The surface that the binder covered was made of two stretches of helix and the short loop between them, with aromatic and aliphatic side chains lying among charged ones. It belonged to a ribbon-helix-helix domain protein from Leptospira, the antitoxin component of a toxin-antitoxin system.

Target sequence: METEFTYDELRELSYLVWNKRTKLREQADGYMRSKAICDDAIFKKLAERTEAEFELFKNLESKLEKMKHASRAAG

Starting sequence of the 91-residue minibinder: SNEKDLPLPQKIEKIRQLHARLKKHIDEGDDAGFEAELRRYYARMVANGASEKLLQQHEQIINAGDKLTAEEKLAMALEVAIAVVEEQAAQ

Predicted starting complex, target first:
């Protein structure tokens, strides 16, 4: 019980994760624009790292949404 | 002088020159030169009327200390420089 999140907690976590995922999308797009202007491997490296982090948060968001649905159904 | 009035190809070349100078400082381990270059670029942003949003972003890079690696600072500074050119084009 003490380790389980409430519906309201899951909703707030989902919002924070969505916000972070959105910012990661913007950041990855920015590195790709910079790569097009400056031919430096650092931009590809950072874009790839940012894309990996984006995928982590995308998957976390999906998991939180499933937990949120399950929490509401259980009542 | 006033870089905001330069044709776009020359603005892009200035960005590539900034990249080269910052990269050289990294390759040489010249931390003081790297930080000085960031501060010089901030002053040029002010002189050329960059928005408060972009000035704030660049200042965060200058003040990041060890929270960012030099490579990260270089990449973020170039993103800010590109955004300044984009703002100027939108005027």
């Amino acid at each position: 019980m003490e380790t389980e999140f409430t519906y309201d907690e899951l909703r707030e976590l989902s919002y924070l994760v969505w916000n972070k995922r959105t910012k990661l999308r913007e950041q990855a797009d920015g590195y790709m624009r910079s790569k097009a202007i400056c031919d430096d491997a650092i931009f590809k490296k950072l874009a790839e790292r940012t894309e990996a982090e984006f995928e982590l948060f995308k998957n976390l968001e999906s998991k939180l949404e499933k937990m949120k649905h399950a929490s509401r159904a259980a009542g | 002088s006033n870089e905001k009035d330069l044709p776009l190809p020359q603005k892009i070349e200035k960005i590539r020159q900034l990249h080269a100078r910052l990269k050289k400082h990294i390759d040489e381990g010249d931390d003081a030169g790297f930080e000085a270059e960031l501060r010089r670029y901030y002053a040029r942003m002010v002189a050329n009327g960059a928005s408060e949003k972009l000035l704030q972003q660049h200042e965060q890079i200058i003040n990041a200390g060890d929270k960012l690696t030099a490579e990260e600072k270089l990449a973020m500074a170039l993103e800010v420089a590109i955004a300044v050119v984009e703002e100027q084009a939108a005027q």

All structures and binding effects described here were predicted by a model, and none was measured in an experiment.

The binder's first helix met target residues I37, C38 and D40, in and beside the loop. Its fourth helix ran across target G30, Y31, S34, I37, C38, I42 and F43 and reached R49. Each variant carried one or more swaps in the binder and was compared with the working design, the best sequence up to that point.

H19K changed a first-helix histidine that lay against target C38 and D40 and formed a hydrogen bond with D40. Computed binding went down sharply, and the variant could not be placed reliably on the target. Although lysine can pair with aspartate, its flexible chain probably could not reproduce the ring's combination of shape and hydrogen-bond geometry.

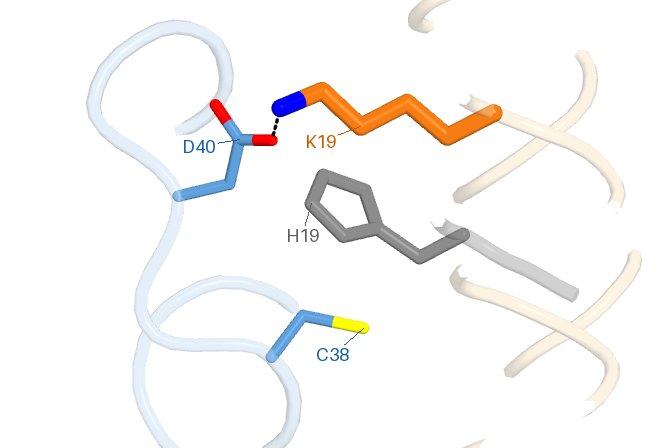
H19K beside target C38 and D40, with the old side chain in gray, the new one in orange and target residues in blue. Each close-up shows one of several predicted models, with close polar atoms joined by dashes; the text counts only contacts that most of the models share.

A75M lengthened a fourth-helix alanine whose methyl group touched target Y31 and F43. The variant scored far below the working design, with no dependable bound structure. The likely cause was a lack of room for methionine where the helix passed close to these aromatic rings.

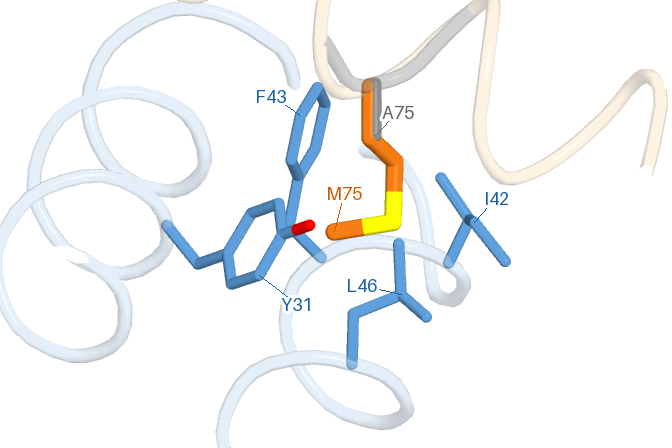
A75M, laid onto the earlier design's pose, with target Y31, I42, F43 and L46.

H19Y+L78N replaced both the histidine at target C38 and D40 and a leucine resting on target C38 and F43. The pair was predicted to be deleterious, and its placement was uncertain. Tyrosine may have disrupted the hydrogen bond, and polar asparagine may have suited the nonpolar patch poorly, but their effects could not be separated.

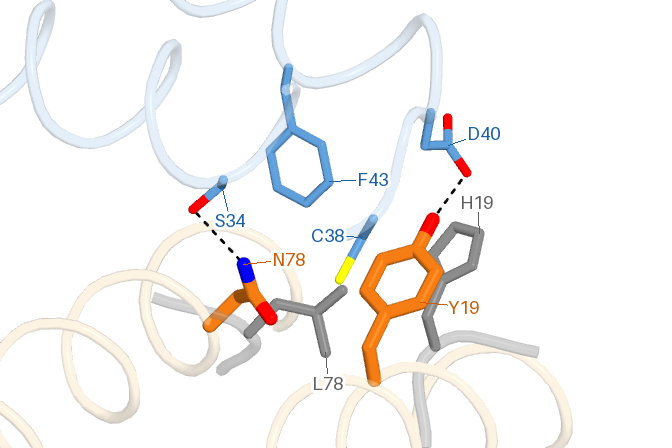
H19Y+L78N with target S34, C38, D40 and F43.

I12K put a charge in place of a first-helix isoleucine that touched target I37. The swap was predicted to be neutral and was not kept. Lysine still reached I37, presumably because the hydrocarbon part of its chain could stand in for isoleucine.

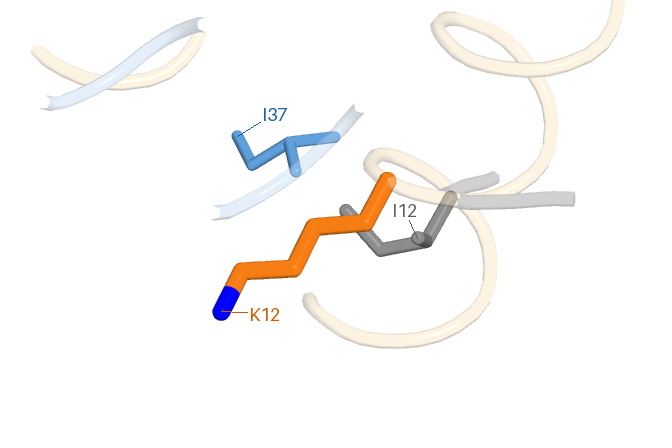
I12K beside target I37.

H19Y+L74H altered the histidine bonded to target D40 along with a fourth-helix leucine that only grazed target D40, I42 and F43. The modelled interface deteriorated severely, leaving no trustworthy contacts to inspect. A polar ring near I42 and F43 may have compounded the loss of binder H19, though neither swap was tested alone.

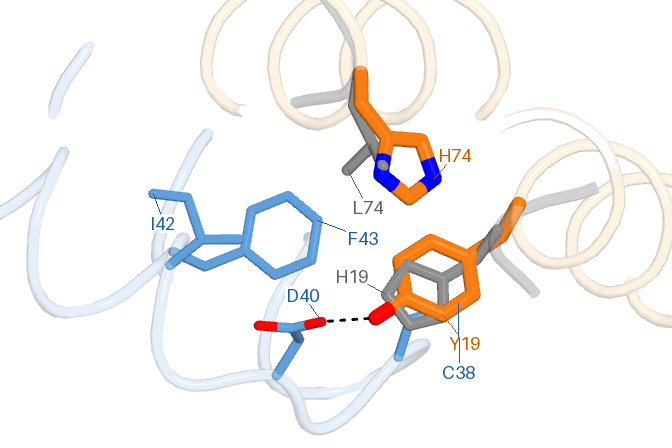
H19Y+L74H with target C38, D40, I42 and F43.

I82A trimmed a fourth-helix isoleucine seated against target S34 and I37. The predicted effect was negative, and the binder's position became uncertain. Alanine was probably too short to maintain the nonpolar contact with I37.

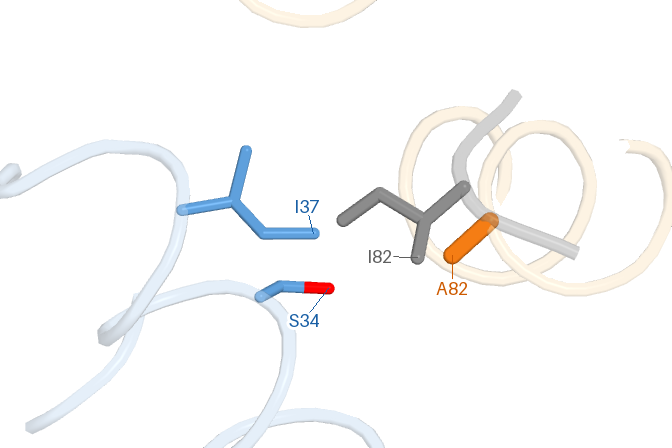
I82A beside target S34 and I37.

L74M+I82V exchanged the leucine at the fringe of target D40, I42 and F43 and shortened the isoleucine on target S34 and I37. Computed binding went up, and this variant became the working design. M74 brushed D40 and I42, while V82 kept I37 but no longer met S34. Binder E71 also came near the like charge of target D40, normally an unfavorable arrangement. These contacts did not explain the gain, which could be credited only to the pair.

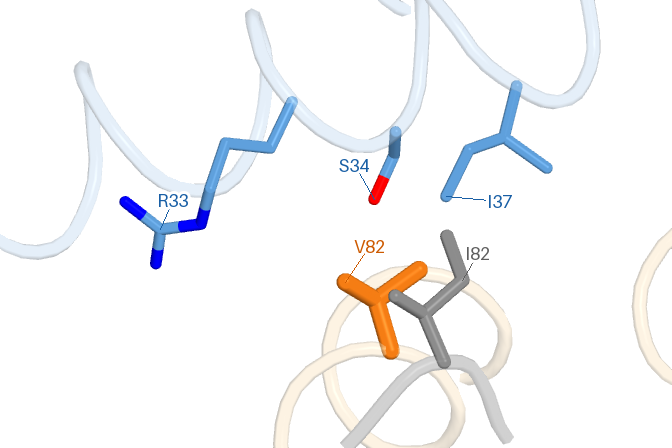
The I82V swap of L74M+I82V, with target R33, S34 and I37.

I12E introduced an acid where the binder's isoleucine touched target I37. The variant scored level with the working design and was set aside. Glutamate preserved the contact, as lysine had, suggesting an exposed position where either charge could point into water.

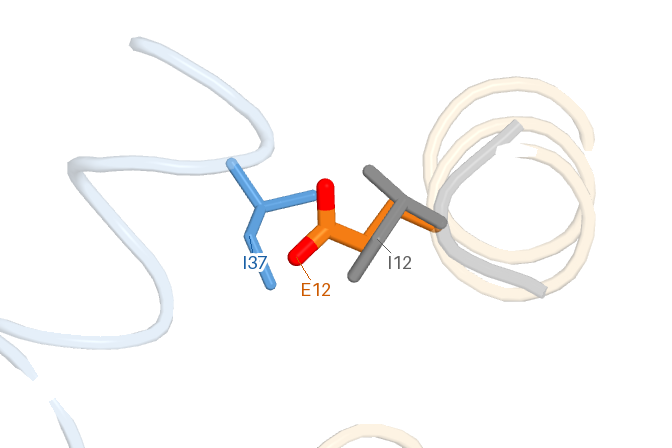
I12E beside target I37.

M76K+E79Q changed two fourth-helix residues, a methionine lying on target Y31 and a glutamate lying on target G30 and Y31. Computed binding was essentially unchanged, so neither swap was carried forward. K76 formed a hydrogen bond with Y31, and Q79 added one to the backbone of target Q27 while retaining G30 and Y31. The new bonds may merely have repaid the cost of taking polar groups out of water and giving up the methionine contact.

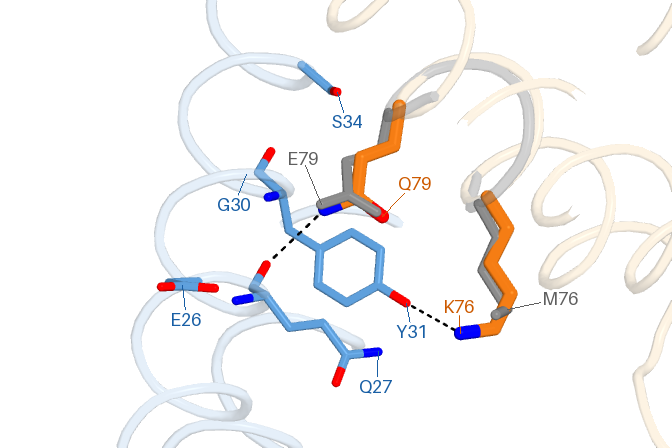
M76K+E79Q with target E26, Q27, G30, Y31 and S34.

A75G removed the methyl group that, in the working design, sat against target I42 and F43. The modelled interface improved, and the glycine was kept. G75 made only glancing contact with target Y31, I42, F43 and L46, but binder M76 now reached L46, V82 met target S34, and E71 no longer lay close to the like charge of target D40. Glycine usually costs a helix some stability, yet here it seemed to let the surrounding residues settle more snugly.

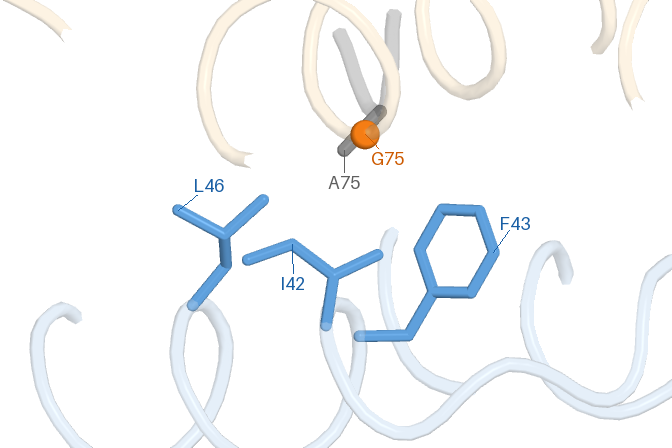
A75G with target I42, F43 and L46.

E72A took away the fourth-helix glutamate that formed a salt bridge with target R49. The predicted effect was strongly negative, and no reliable complex emerged. Since alanine is well suited to helices, the missing charge pair was a likelier cause than damage to the fold.

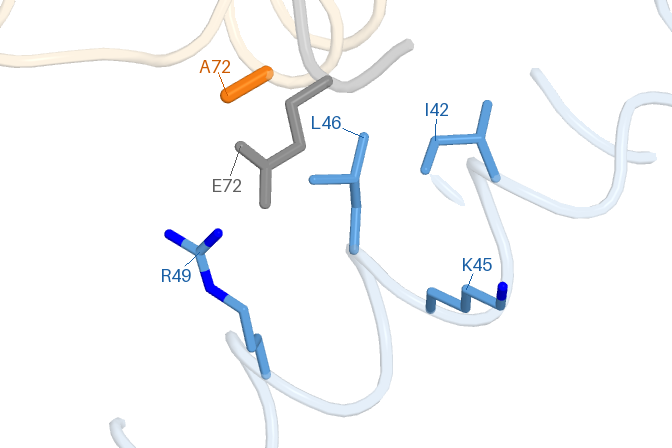
E72A with target I42, K45, L46 and R49.

E72G+L78A removed the same partner of target R49 and cut back the leucine resting on target F43. This variant fell far below the working design in score and had no well-defined binding position. The lost salt bridge could have been enough, given E72A, so the leucine's share remained unknown.

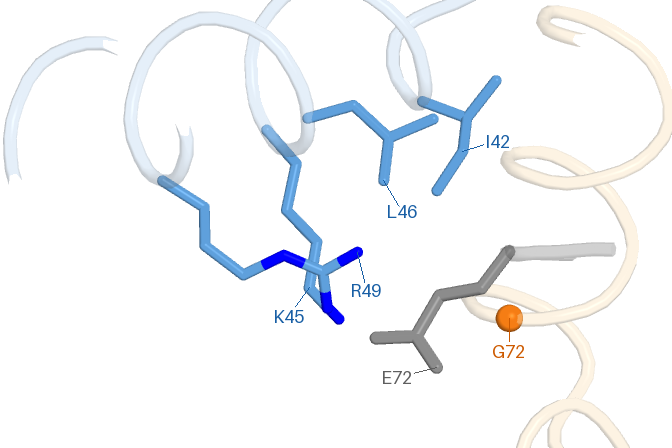
The E72G swap of E72G+L78A, laid onto the earlier design's pose, with target I42, K45, L46 and R49.

R16K+G75A replaced a first-helix arginine hydrogen-bonded to the backbone of target I37 and restored a methyl group where glycine skimmed target Y31, I42, F43 and L46. Computed binding went down. K16 touched I37 without the hydrogen bond, and A75 again met I42 and F43, while binder M76 lost target L46 and V82 lost target S34. Those were contacts that had arrived with glycine, so alanine probably accounted for at least part of the decline, leaving the cost of R16K unresolved.

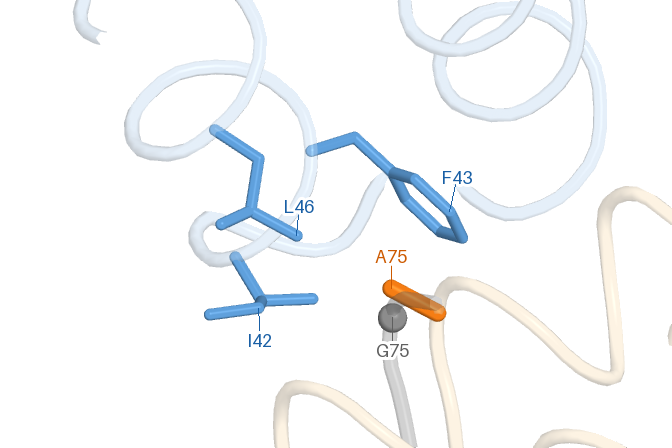
The G75A swap of R16K+G75A, with target I42, F43 and L46.

H19Y+V82A enlarged the ring at target C38 and D40 and shrank the valine on target S34 and I37. The combination was predicted to be highly deleterious, and its bound arrangement was unclear. Every variant containing Y19 or A82 had fared poorly, which suggested that both helices might have lost some of their hold around the loop.

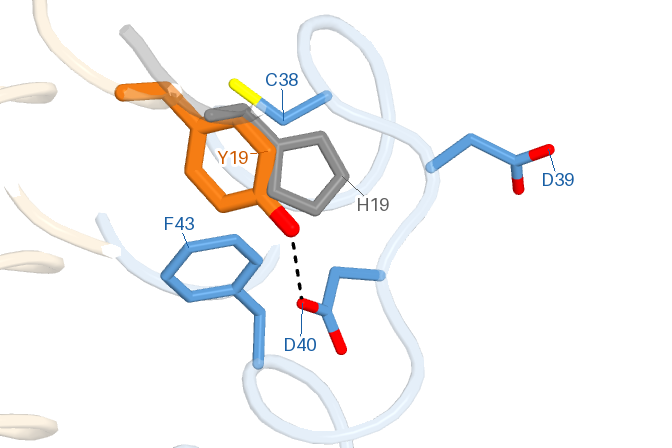
The H19Y swap of H19Y+V82A, with target C38, D39, D40 and F43.

E79K reversed the charge of the glutamate lying across target G30 and Y31. The swap was predicted to be beneficial and entered the working design. Lysine covered the same residues, and binder M76 lost its contact with target L46, so the contacts alone offered no explanation. A more favorable electrostatic setting was possible, although removing the acid in M76K+E79Q had brought no net gain.

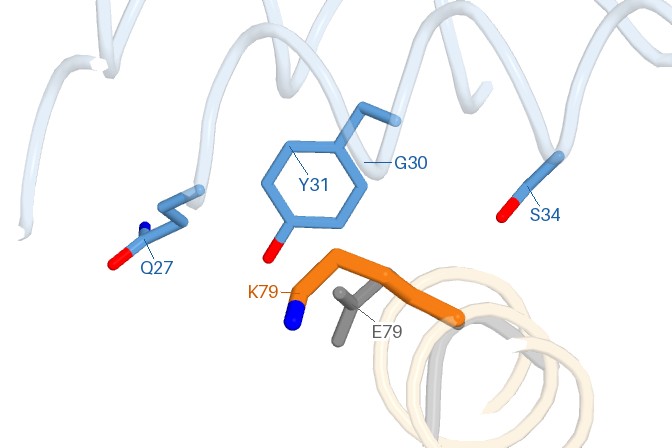
E79K with target Q27, G30, Y31 and S34.

G75Y placed an aromatic ring on the glycine that lightly touched target Y31, I42, F43 and L46. The modelled interface deteriorated greatly, and the binder could no longer be positioned with any certainty. Crowding was the simplest reading of the whole series at this site, where glycine outscored alanine and both methionine and tyrosine fell far behind.

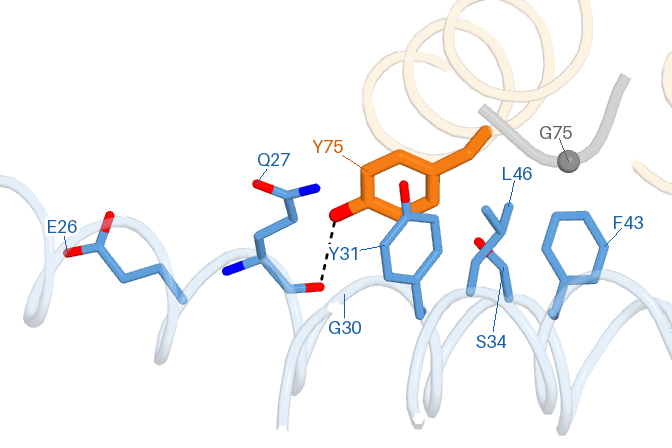
G75Y with target E26, Q27, G30, Y31, S34, F43 and L46.

E86D shortened a fourth-helix glutamate that formed a salt bridge with target R33. The predicted effect was negligible, and glutamate stayed. Aspartate held the bridge and also lay against R33, as binder V82 now did. The long, flexible arginine could apparently accommodate either acid.

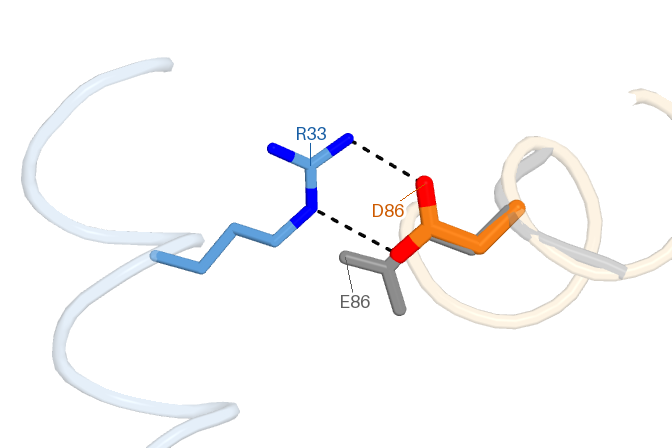
E86D beside target R33.

L78I moved the branch point of the side chain resting on target F43. The variant scored about the same as the working design and was not adopted. Isoleucine kept the F43 contact, and binder E86 gained a close contact with target R33. A nonpolar group of this size seemed to serve in either shape.

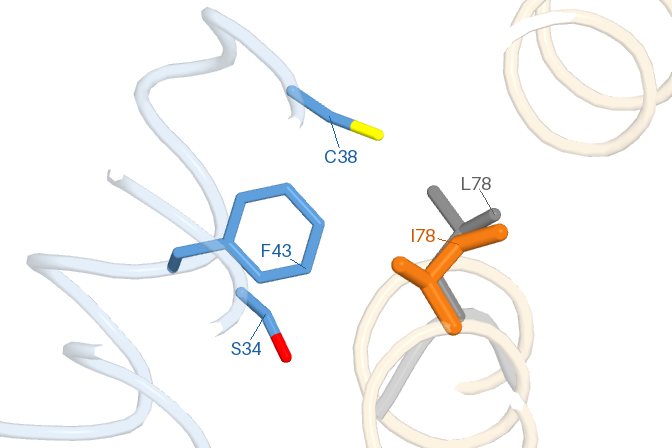
L78I with target S34, C38 and F43.

G29P changed a glycine in a binder loop that had no lasting contact with the target. Computed binding held steady, and the swap was left out. Proline likewise stayed clear of the target, and the loop presumably tolerated its stiffer backbone.

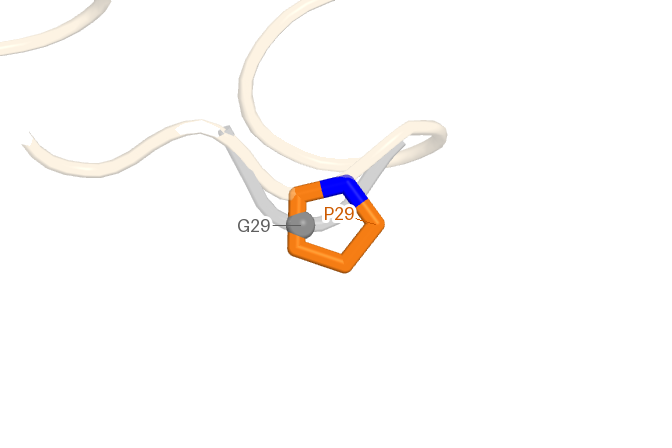
G29P in the binder, with no target residue near enough to be drawn.

The best design overall carried L74M+A75G+E79K+I82V. It scored far above the starting sequence, and its interface was predicted with confidence.

Final sequence: SNEKDLPLPQKIEKIRQLHARLKKHIDEGDDAGFEAELRRYYARMVANGASEKLLQQHEQIINAGDKLTAEEKMGMALKVAVAVVEEQAAQ

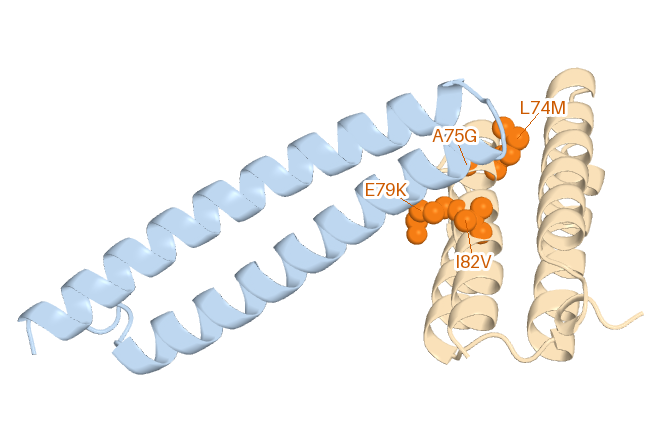
The whole final complex, with the target in pale blue, the binder in pale orange and the side chains that differ from the start as orange spheres.

Taken together, the predictions favored a closely fitting helix over the target's aromatic patch, supported by specific polar contacts. The clearest of these were binder H19, hydrogen-bonded to target D40 beside C38, and binder E72, paired with target R49. Binder R16 on the backbone of target I37, K23 bridging to target D40, E71 on target I42 and M76 on target Y31 also belonged to the final interface, but none was tested alone.

Along the fourth helix, the predictions preferred glycine at binder position 75 and lysine over glutamate at 79, next to target G30 and Y31. They accepted leucine or isoleucine at 78 against target F43, and either acid at 86 opposite target R33. At 82 they favored a branched nonpolar side chain against target I37, with valine scoring higher in company with methionine at 74. Binder positions 12 and 29 tolerated the swaps tried. The changes to avoid, on this computed evidence, were bulk at 75, loss of the acid at 72, alanine at 82, and lysine or probably tyrosine in place of H19.